The surface covered by this 70-residue minibinder lay on an antibiotic biosynthesis monooxygenase from an Acetobacteraceae bacterium. It took in a strand near the target's C-terminus, a hydrophobic patch on a neighbouring helix, and a rim of charged side chains. All the structures and binding outcomes here were predicted by computation, and none came from an experiment.

Target sequence: MAAKAKVTQTSAQRAHKAENKGKDAPKSLYAVITALPGHEAEVSKLLDGMAKNVRAEKGCVRYEIYTLASDPKVFHVEESYKNDKAFQAHVSQEYGKKFNEAIKPIVKDGAAEVVFLTNQK

Starting binder sequence: QNTDNYTPEELLRIFKEEFKKIKEDNPYYDEFEELVRDLEISIMYGSTKSESFKLIIERLVELLEIIKSQ

The two are predicted to dock like this:
Amino acid sequence: MAAKAKVTQTSAQRAHKAENKGKDAPKSLYAVITALPGHEAEVSKLLDGMAKNVRAEKGCVRYEIYTLASDPKVFHVEESYKNDKAFQAHVSQEYGKKFNEAIKPIVKDGAAEVVFLTNQK
Amino acid sequence: QNTDNYTPEELLRIFKEEFKKIKEDNPYYDEFEELVRDLEISIMYGSTKSESFKLIIERLVELLEIIKSQ
Repeated sequence: MAAKAKVTQTSAQRAHKAENKGKDAPKSLYAVITALPGHEAEVSKLLDGMAKNVRAEKGCVRYEIYTLASDPKVFHVEESYKNDKAFQAHVSQEYGKKFNEAIKPIVKDGAAEVVFLTNQK
Repeated sequence: QNTDNYTPEELLRIFKEEFKKIKEDNPYYDEFEELVRDLEISIMYGSTKSESFKLIIERLVELLEIIKSQ
């Protein structure tokens, strides 16, 4: 019993780990968007519209918007997608391209800073 | 240093060409592939002036050095 149960659990653990590796693993990232002074409300409004679109994507797992407690000009967006295919579908959307164009004149460096994450487990 | 003379788009092209030379059974194959994809996405977002972008490039250069030493 114990030896067979131990082997079964180990096999299930290895199969689960293999499924979470590579293109089938969830794709996670966060974006930092720093509004230029006086543009905070406009960035917030653009992000609300973006969130509505992204949350409607079949492959979107998480899209949550925060600001830094210490500085409300700094927006932090936490994102996850079911897998690489879902993330590629997300990045191909026209509304995302329009969002990136709209923020260019009103945020630091004209763009979000994107940071990719790996599941630590 | 030698990456400072290239636009982000040129760097992406160079790393894609280098990736084609890496065999699928190389232990760094999956990491290299993912970093090239992350670099491409960063460029699409315009996230090319960040420390994160610089770190992706630095790791890709480091991986090429490791792979060449094999």

The binder laid its second helix across target F87, V91 and F116, while the following loop and the start of the third helix ran along target residues A112 to V115. Each candidate was made from, and compared with, the best design so far, which I call the template.

The first candidate carried E33T, E34R, R37K and S47R. On the second helix, E33, E34 and R37 had formed salt bridges with target K23, K27 and D84, respectively, while S47 in the loop hydrogen-bonded to the backbone of target A112 and V114. The short version was that binding was likely far worse. No reliable pose emerged, though an arginine facing target K27 and another crowding the strand were both plausible liabilities.

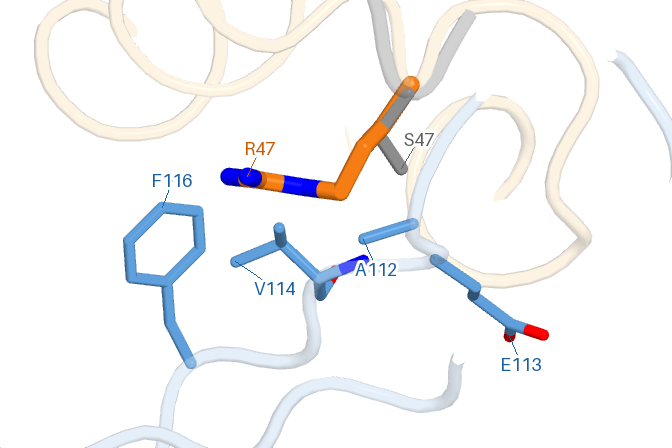
S47R laid onto the earlier design's pose near target A112, E113 and V114, with the old side chain gray, the new one orange and target residues blue. These views use one predicted model apiece and draw its polar contacts as dashes; the discussion ignores those that don't recur across predictions.

Next came E34G, D38N, M44R and S47A. Both acids had paired with target K27, M44 had rested on target V91, and S47 had held the strand. By the model's reckoning, this was a much weaker binder than the template. Its position on the target was uncertain, and with two acids, a hydrophobic contact and a hydroxyl all altered, no single mutation could be blamed.

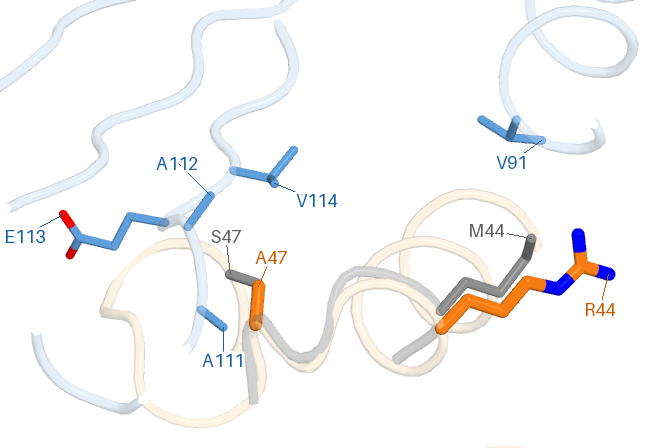
S47A and M44R with target V91 and A111 to V114.

D30Q and D38I changed two acids on the second helix. D30 had only grazed target K21, whereas D38 had bridged to target K27 and lain against F116. Together they were predicted to make the binder much worse, and it could not be placed with confidence. I suspected the loss of a polar partner for the target's K27, although the two mutations were not separated.

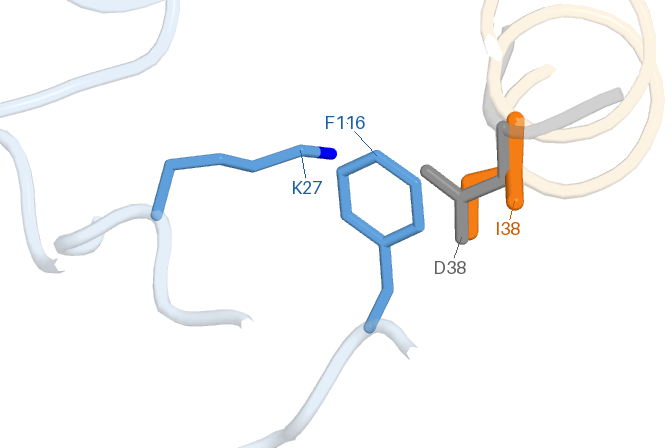
D38I beside target K27 and F116.

S52A removed a hydroxyl from the third helix, where the serine had hydrogen-bonded to the backbone of target V114 and touched V115. With this mutation, binding was likely to be better, and the candidate became the template. Alanine kept only the V115 contact. Its preference for helices and its fit against a nonpolar neighbour may have outweighed the lost hydrogen bond.

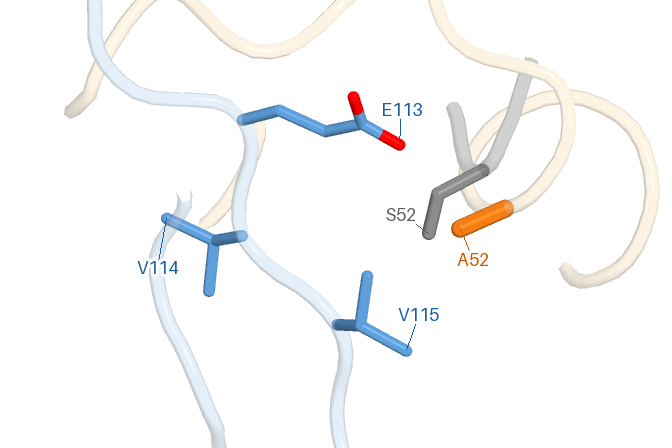
S52A beside target E113, V114 and V115.

The fifth candidate combined D30E, R37E, Y45E and G46D. Binder R37 had paired with target D84 and Y45 had leaned on target V114, while D30 and G46 made only glancing contacts. The computed outcome was a large loss of binding, with no dependable pose. Acids facing the target's D84 and its hydrophobic V114 could both have been costly.

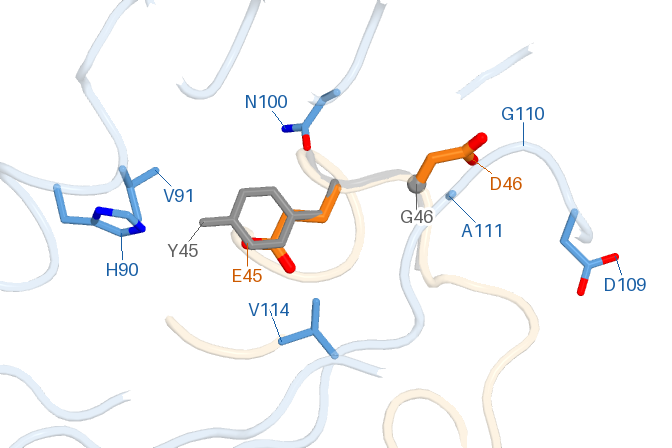
Y45E and G46D laid onto the earlier design's pose, near target V91, N100, D109, A111 and V114.

D30Y, E34W, M44V and Y45H all fell on the second helix. D30 had been peripheral, E34 had paired with target K27, and M44 and Y45 had covered target V91 and V114. In short, much poorer binding was expected. Without a trustworthy pose, I could only guess that losing the salt bridge and reshaping the hydrophobic contacts contributed.

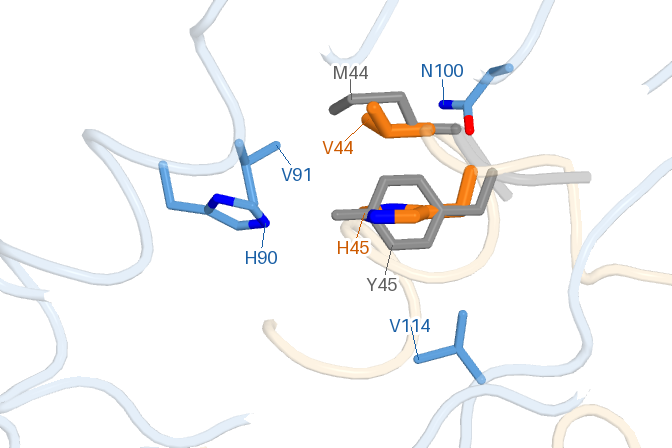
Y45H and M44V with target H90, V91, N100 and V114.

Another candidate brought together E33D, D38N, Y45M and K54R. E33 and D38 had bridged to target K23 and K27, Y45 had sat on target V114, and K54, in the third helix, had no consistent partner. The model reckoned it a stronger binder than the template, so all four mutations were carried forward. D33 hardly reached K23, N38 hydrogen-bonded to K27 while staying against target F116, M45 kept the V114 contact, and R54 remained unengaged. Binder R37 also settled against target K23 and D84, though closer to the like charge of K27. The gain could not be assigned to one mutation, but the salt bridges from positions 33 and 38 were evidently dispensable in this setting.

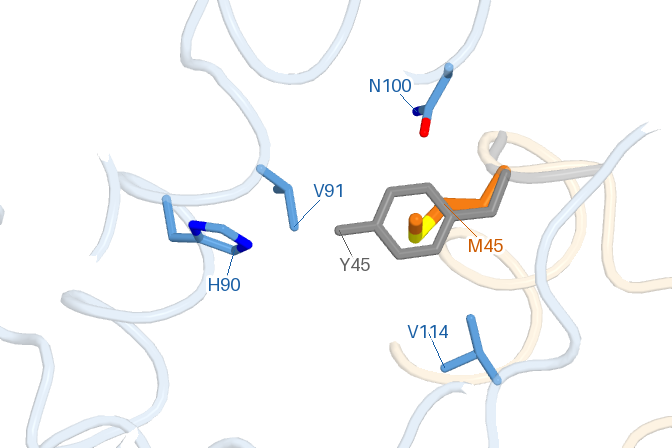
Y45M with target H90, V91, N100 and V114.

N38V and S47L put hydrophobic side chains at two polar positions. N38 had hydrogen-bonded to target K27, and S47 to the backbone of target V114. The pair made predicted binding far worse and left the pose unresolved. Neither new side chain could form those hydrogen bonds, which seemed the simplest explanation.

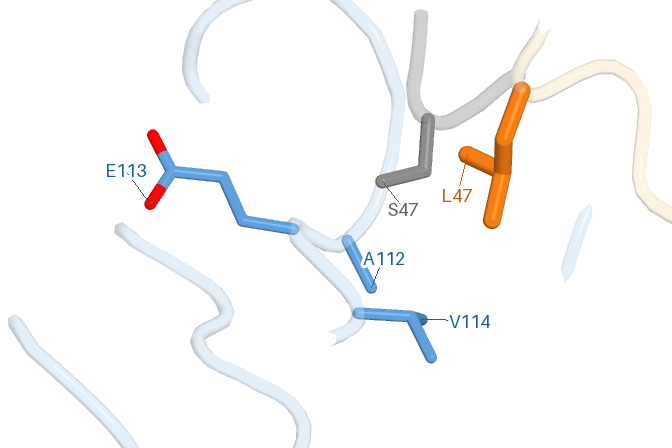
S47L beside target A112, E113 and V114.

G46P replaced the loop glycine just after the second helix, which had only brushed target A111. With proline there, binding was likely to be much poorer. P46 met target N100, and binder E34 and R37 picked up contacts with target T118 and G22. However, E34 lost its salt bridge to target K27, and binder I41 came off target V91. Changes so far from the mutation suggested that proline's restricted backbone had shifted the whole helix.

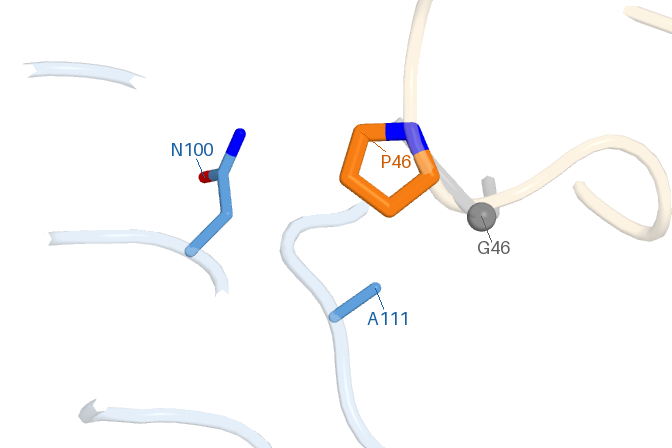
G46P with target N100 and A111.

I41V and M45I altered the hydrophobic face of the second helix, where I41 had nestled among target F87, V91 and F116, and M45 had touched target V114. The predicted outcome was a gain in binding, and this became the template. Both new residues kept those partners, while binder S47 lost some packing on the strand but still hydrogen-bonded to it. The contacts did not explain the gain. Compact, branched side chains may have fitted with less strain, but either mutation could have been responsible.

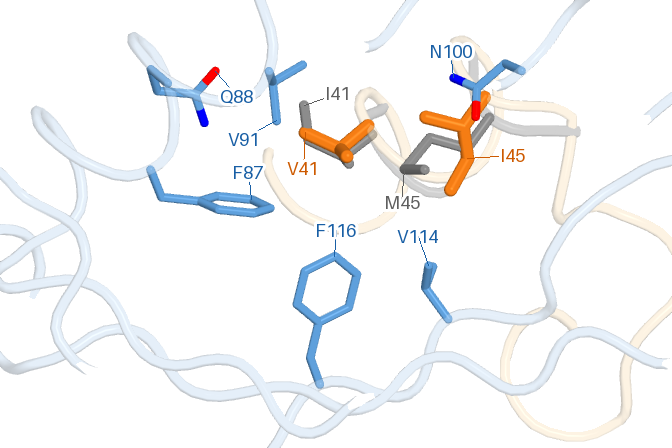
I41V and M45I with target F87, V91, V114 and F116.

I45N then exchanged the isoleucine lying on target V114 for a polar residue of similar size. Put briefly, binding was likely worse. The asparagine left V114 and hydrogen-bonded to target N100, while binder S47 regained some packing on V114. Apparently the new hydrogen bond did not repay the lost hydrophobic contact.

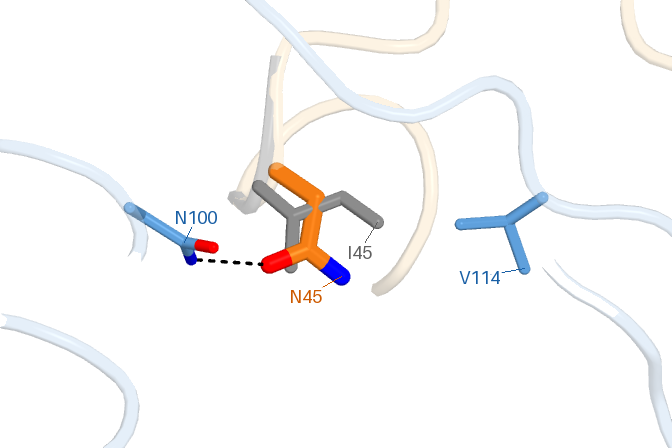
I45N with target N100 and V114.

The twelfth candidate carried E34K, N38Q, M44G and A52R. E34 and N38 had both engaged target K27, while M44 and A52 had lain against target V91 and V115. By the model's estimate it bound far more weakly than the template, and no convincing complex was found. Charge repulsion at 34, a helix-loosening glycine at 44 and crowding at 52 were all possible causes.

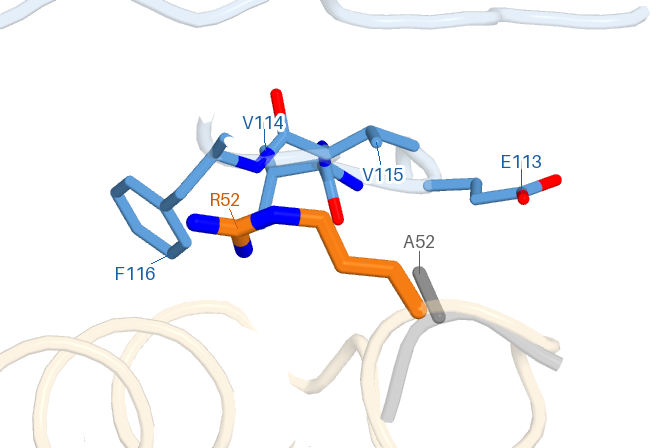
A52R laid onto the earlier design's pose, beside target E113 to F116.

N38L changed only the asparagine that hydrogen-bonded to target K27 and rested on F116. It was predicted to make the binder hold the target much less well. Leucine kept the F116 contact but lost the hydrogen bond, and binder R37 lost its packing against target D84. Since leucine and asparagine have similar shapes, this pointed to a need for a polar group beside the lysine.

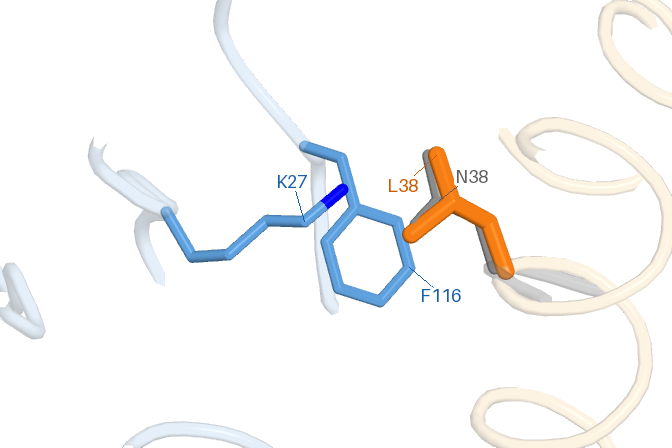
N38L beside target K27 and F116.

E34Y and G46I came as a pair, replacing the glutamate that bridged to target K27 and the glycine that skimmed target A111. With both made, binding was likely to be far poorer. The pose was too uncertain to read, but tyrosine could not supply the salt bridge, and isoleucine may have hindered a turn that glycine made easily.

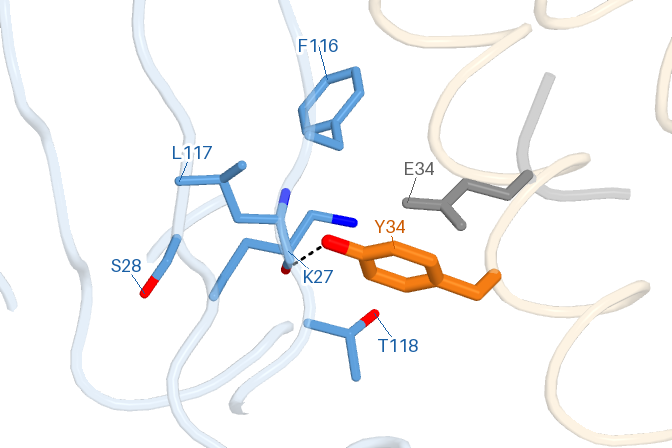
E34Y with target K27, S28, F116, L117 and T118.

R37M, N38A, I45D and I56F followed. The first three positions had engaged target D84, K27 and V114, respectively, and I56 on the third helix had scarcely reached target F116. The modelled outcome was a large loss of binding, without a credible pose. Removing two polar interactions while setting an acid against a valine offered several explanations that could not be disentangled.

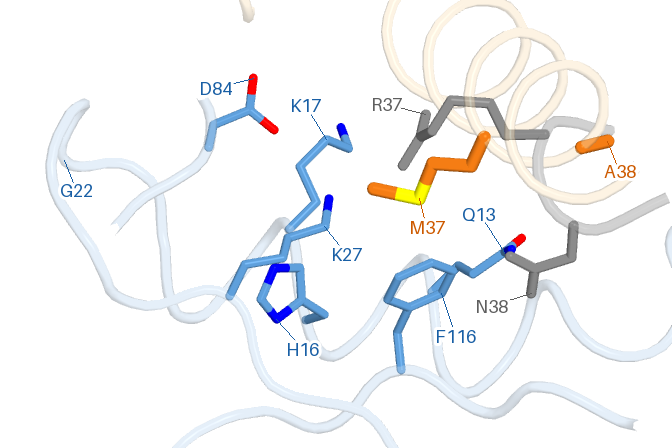
R37M and N38A with target residues including G22, K27, D84 and F116.

S47K lengthened the loop residue that had hydrogen-bonded to the backbone of target A112 and V114. The short of it was a prediction of much worse binding. Lysine kept the bond to A112 and lay along A112 and E113, but the bond to V114 was gone. Binder E34 also lost its salt bridge to target K27, and binder K49 left target D109. A small hydroxyl-bearing residue probably let the loop sit close to the strand, consistent with the earlier candidates containing arginine, alanine or leucine here.

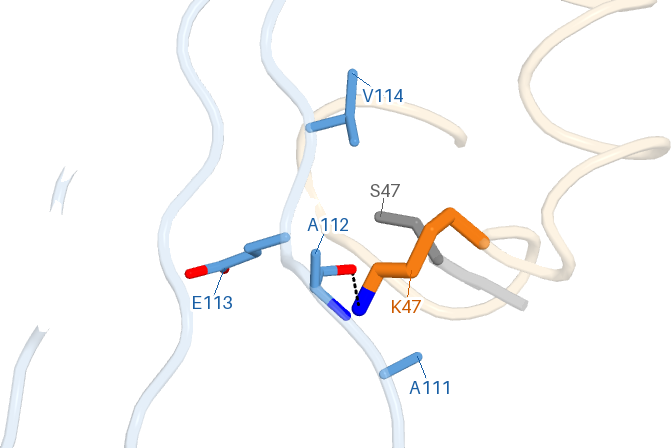
S47K beside target A111, A112, E113 and V114.

S50L changed another loop serine, one that had rested against target E113. The model judged this a much weaker binder than the template. Leucine touched the same glutamate, so the contacts gave no explanation. Serines just ahead of a helix often cap it, and losing such a cap was one possibility.

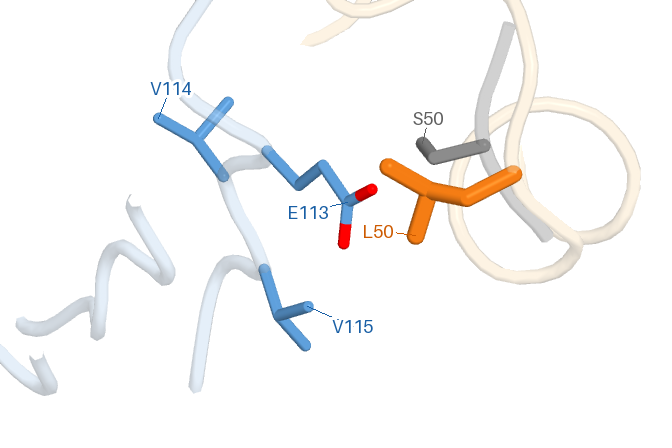
S50L with target E113, V114 and V115.

V41M put a longer side chain where valine had fitted among target F87, V91 and F116. The mutation was predicted to make binding worse. Methionine kept F87 and V91 but traded F116 for target Q88. Binder I45 and S47 gained contacts with target V91 and V114, while E34 lost its salt bridge to target K27. The extra length seemed to reach beyond the hydrophobic patch and reseat the helix.

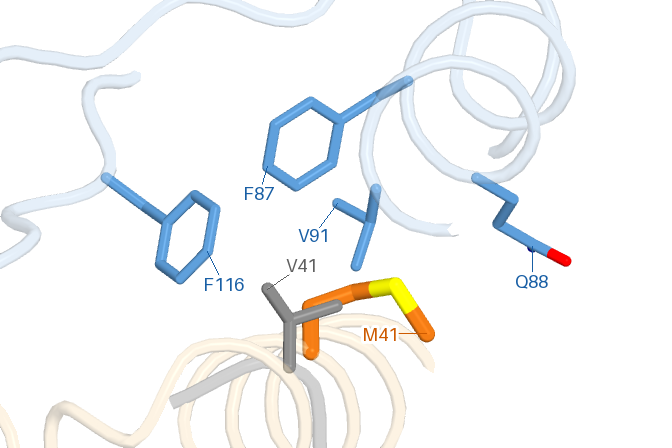
V41M with target F87, Q88, V91 and F116.

The best design overall was therefore the tenth candidate, carrying E33D, D38N, I41V, Y45I, S52A and K54R relative to the start. It was predicted to bind far better than the starting design, and its interface was modelled with confidence.

Final binder sequence: QNTDNYTPEELLRIFKEEFKKIKEDNPYYDEFDELVRNLEVSIMIGSTKSEAFRLIIERLVELLEIIKSQ

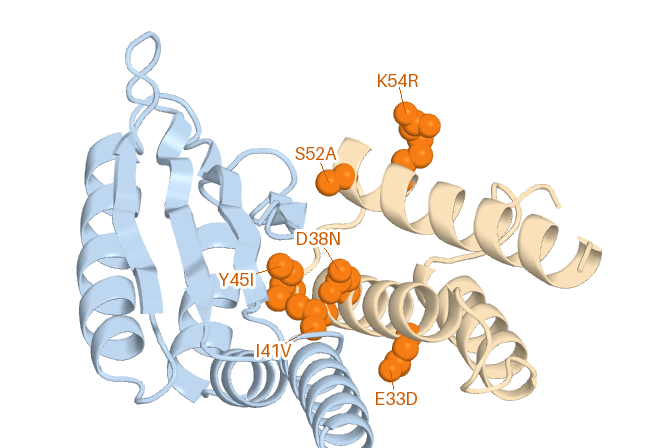
The whole final complex, with the target pale blue, the binder pale orange and the side chains that differ from the start shown as orange spheres.

For this target, the predictions favored a hydrophobic centre of modestly sized side chains: valine at binder position 41 against target F87, V91 and F116, isoleucine at 45 on V114, and alanine at 52 on V115. Binder M44 added a contact with target V91, although it was never varied alone. Beside that centre they favored polar partners for the target's charges, with binder E34 and N38 meeting K27 and binder R37 meeting D84; of these, only position 38 was tested by itself. In the binder's loop they favored small residues, with glycine at 46, serine at 47 to hydrogen-bond to the target backbone, and serine at 50.

The changes to avoid, by the same predictions, were a hydrophobic residue at 38, a longer side chain at 41, a strongly polar or acidic one at 45, and proline or added bulk at those loop positions. Every candidate that replaced E34 or lost its salt bridge to target K27 was also predicted to bind worse, so that pairing looked worth preserving.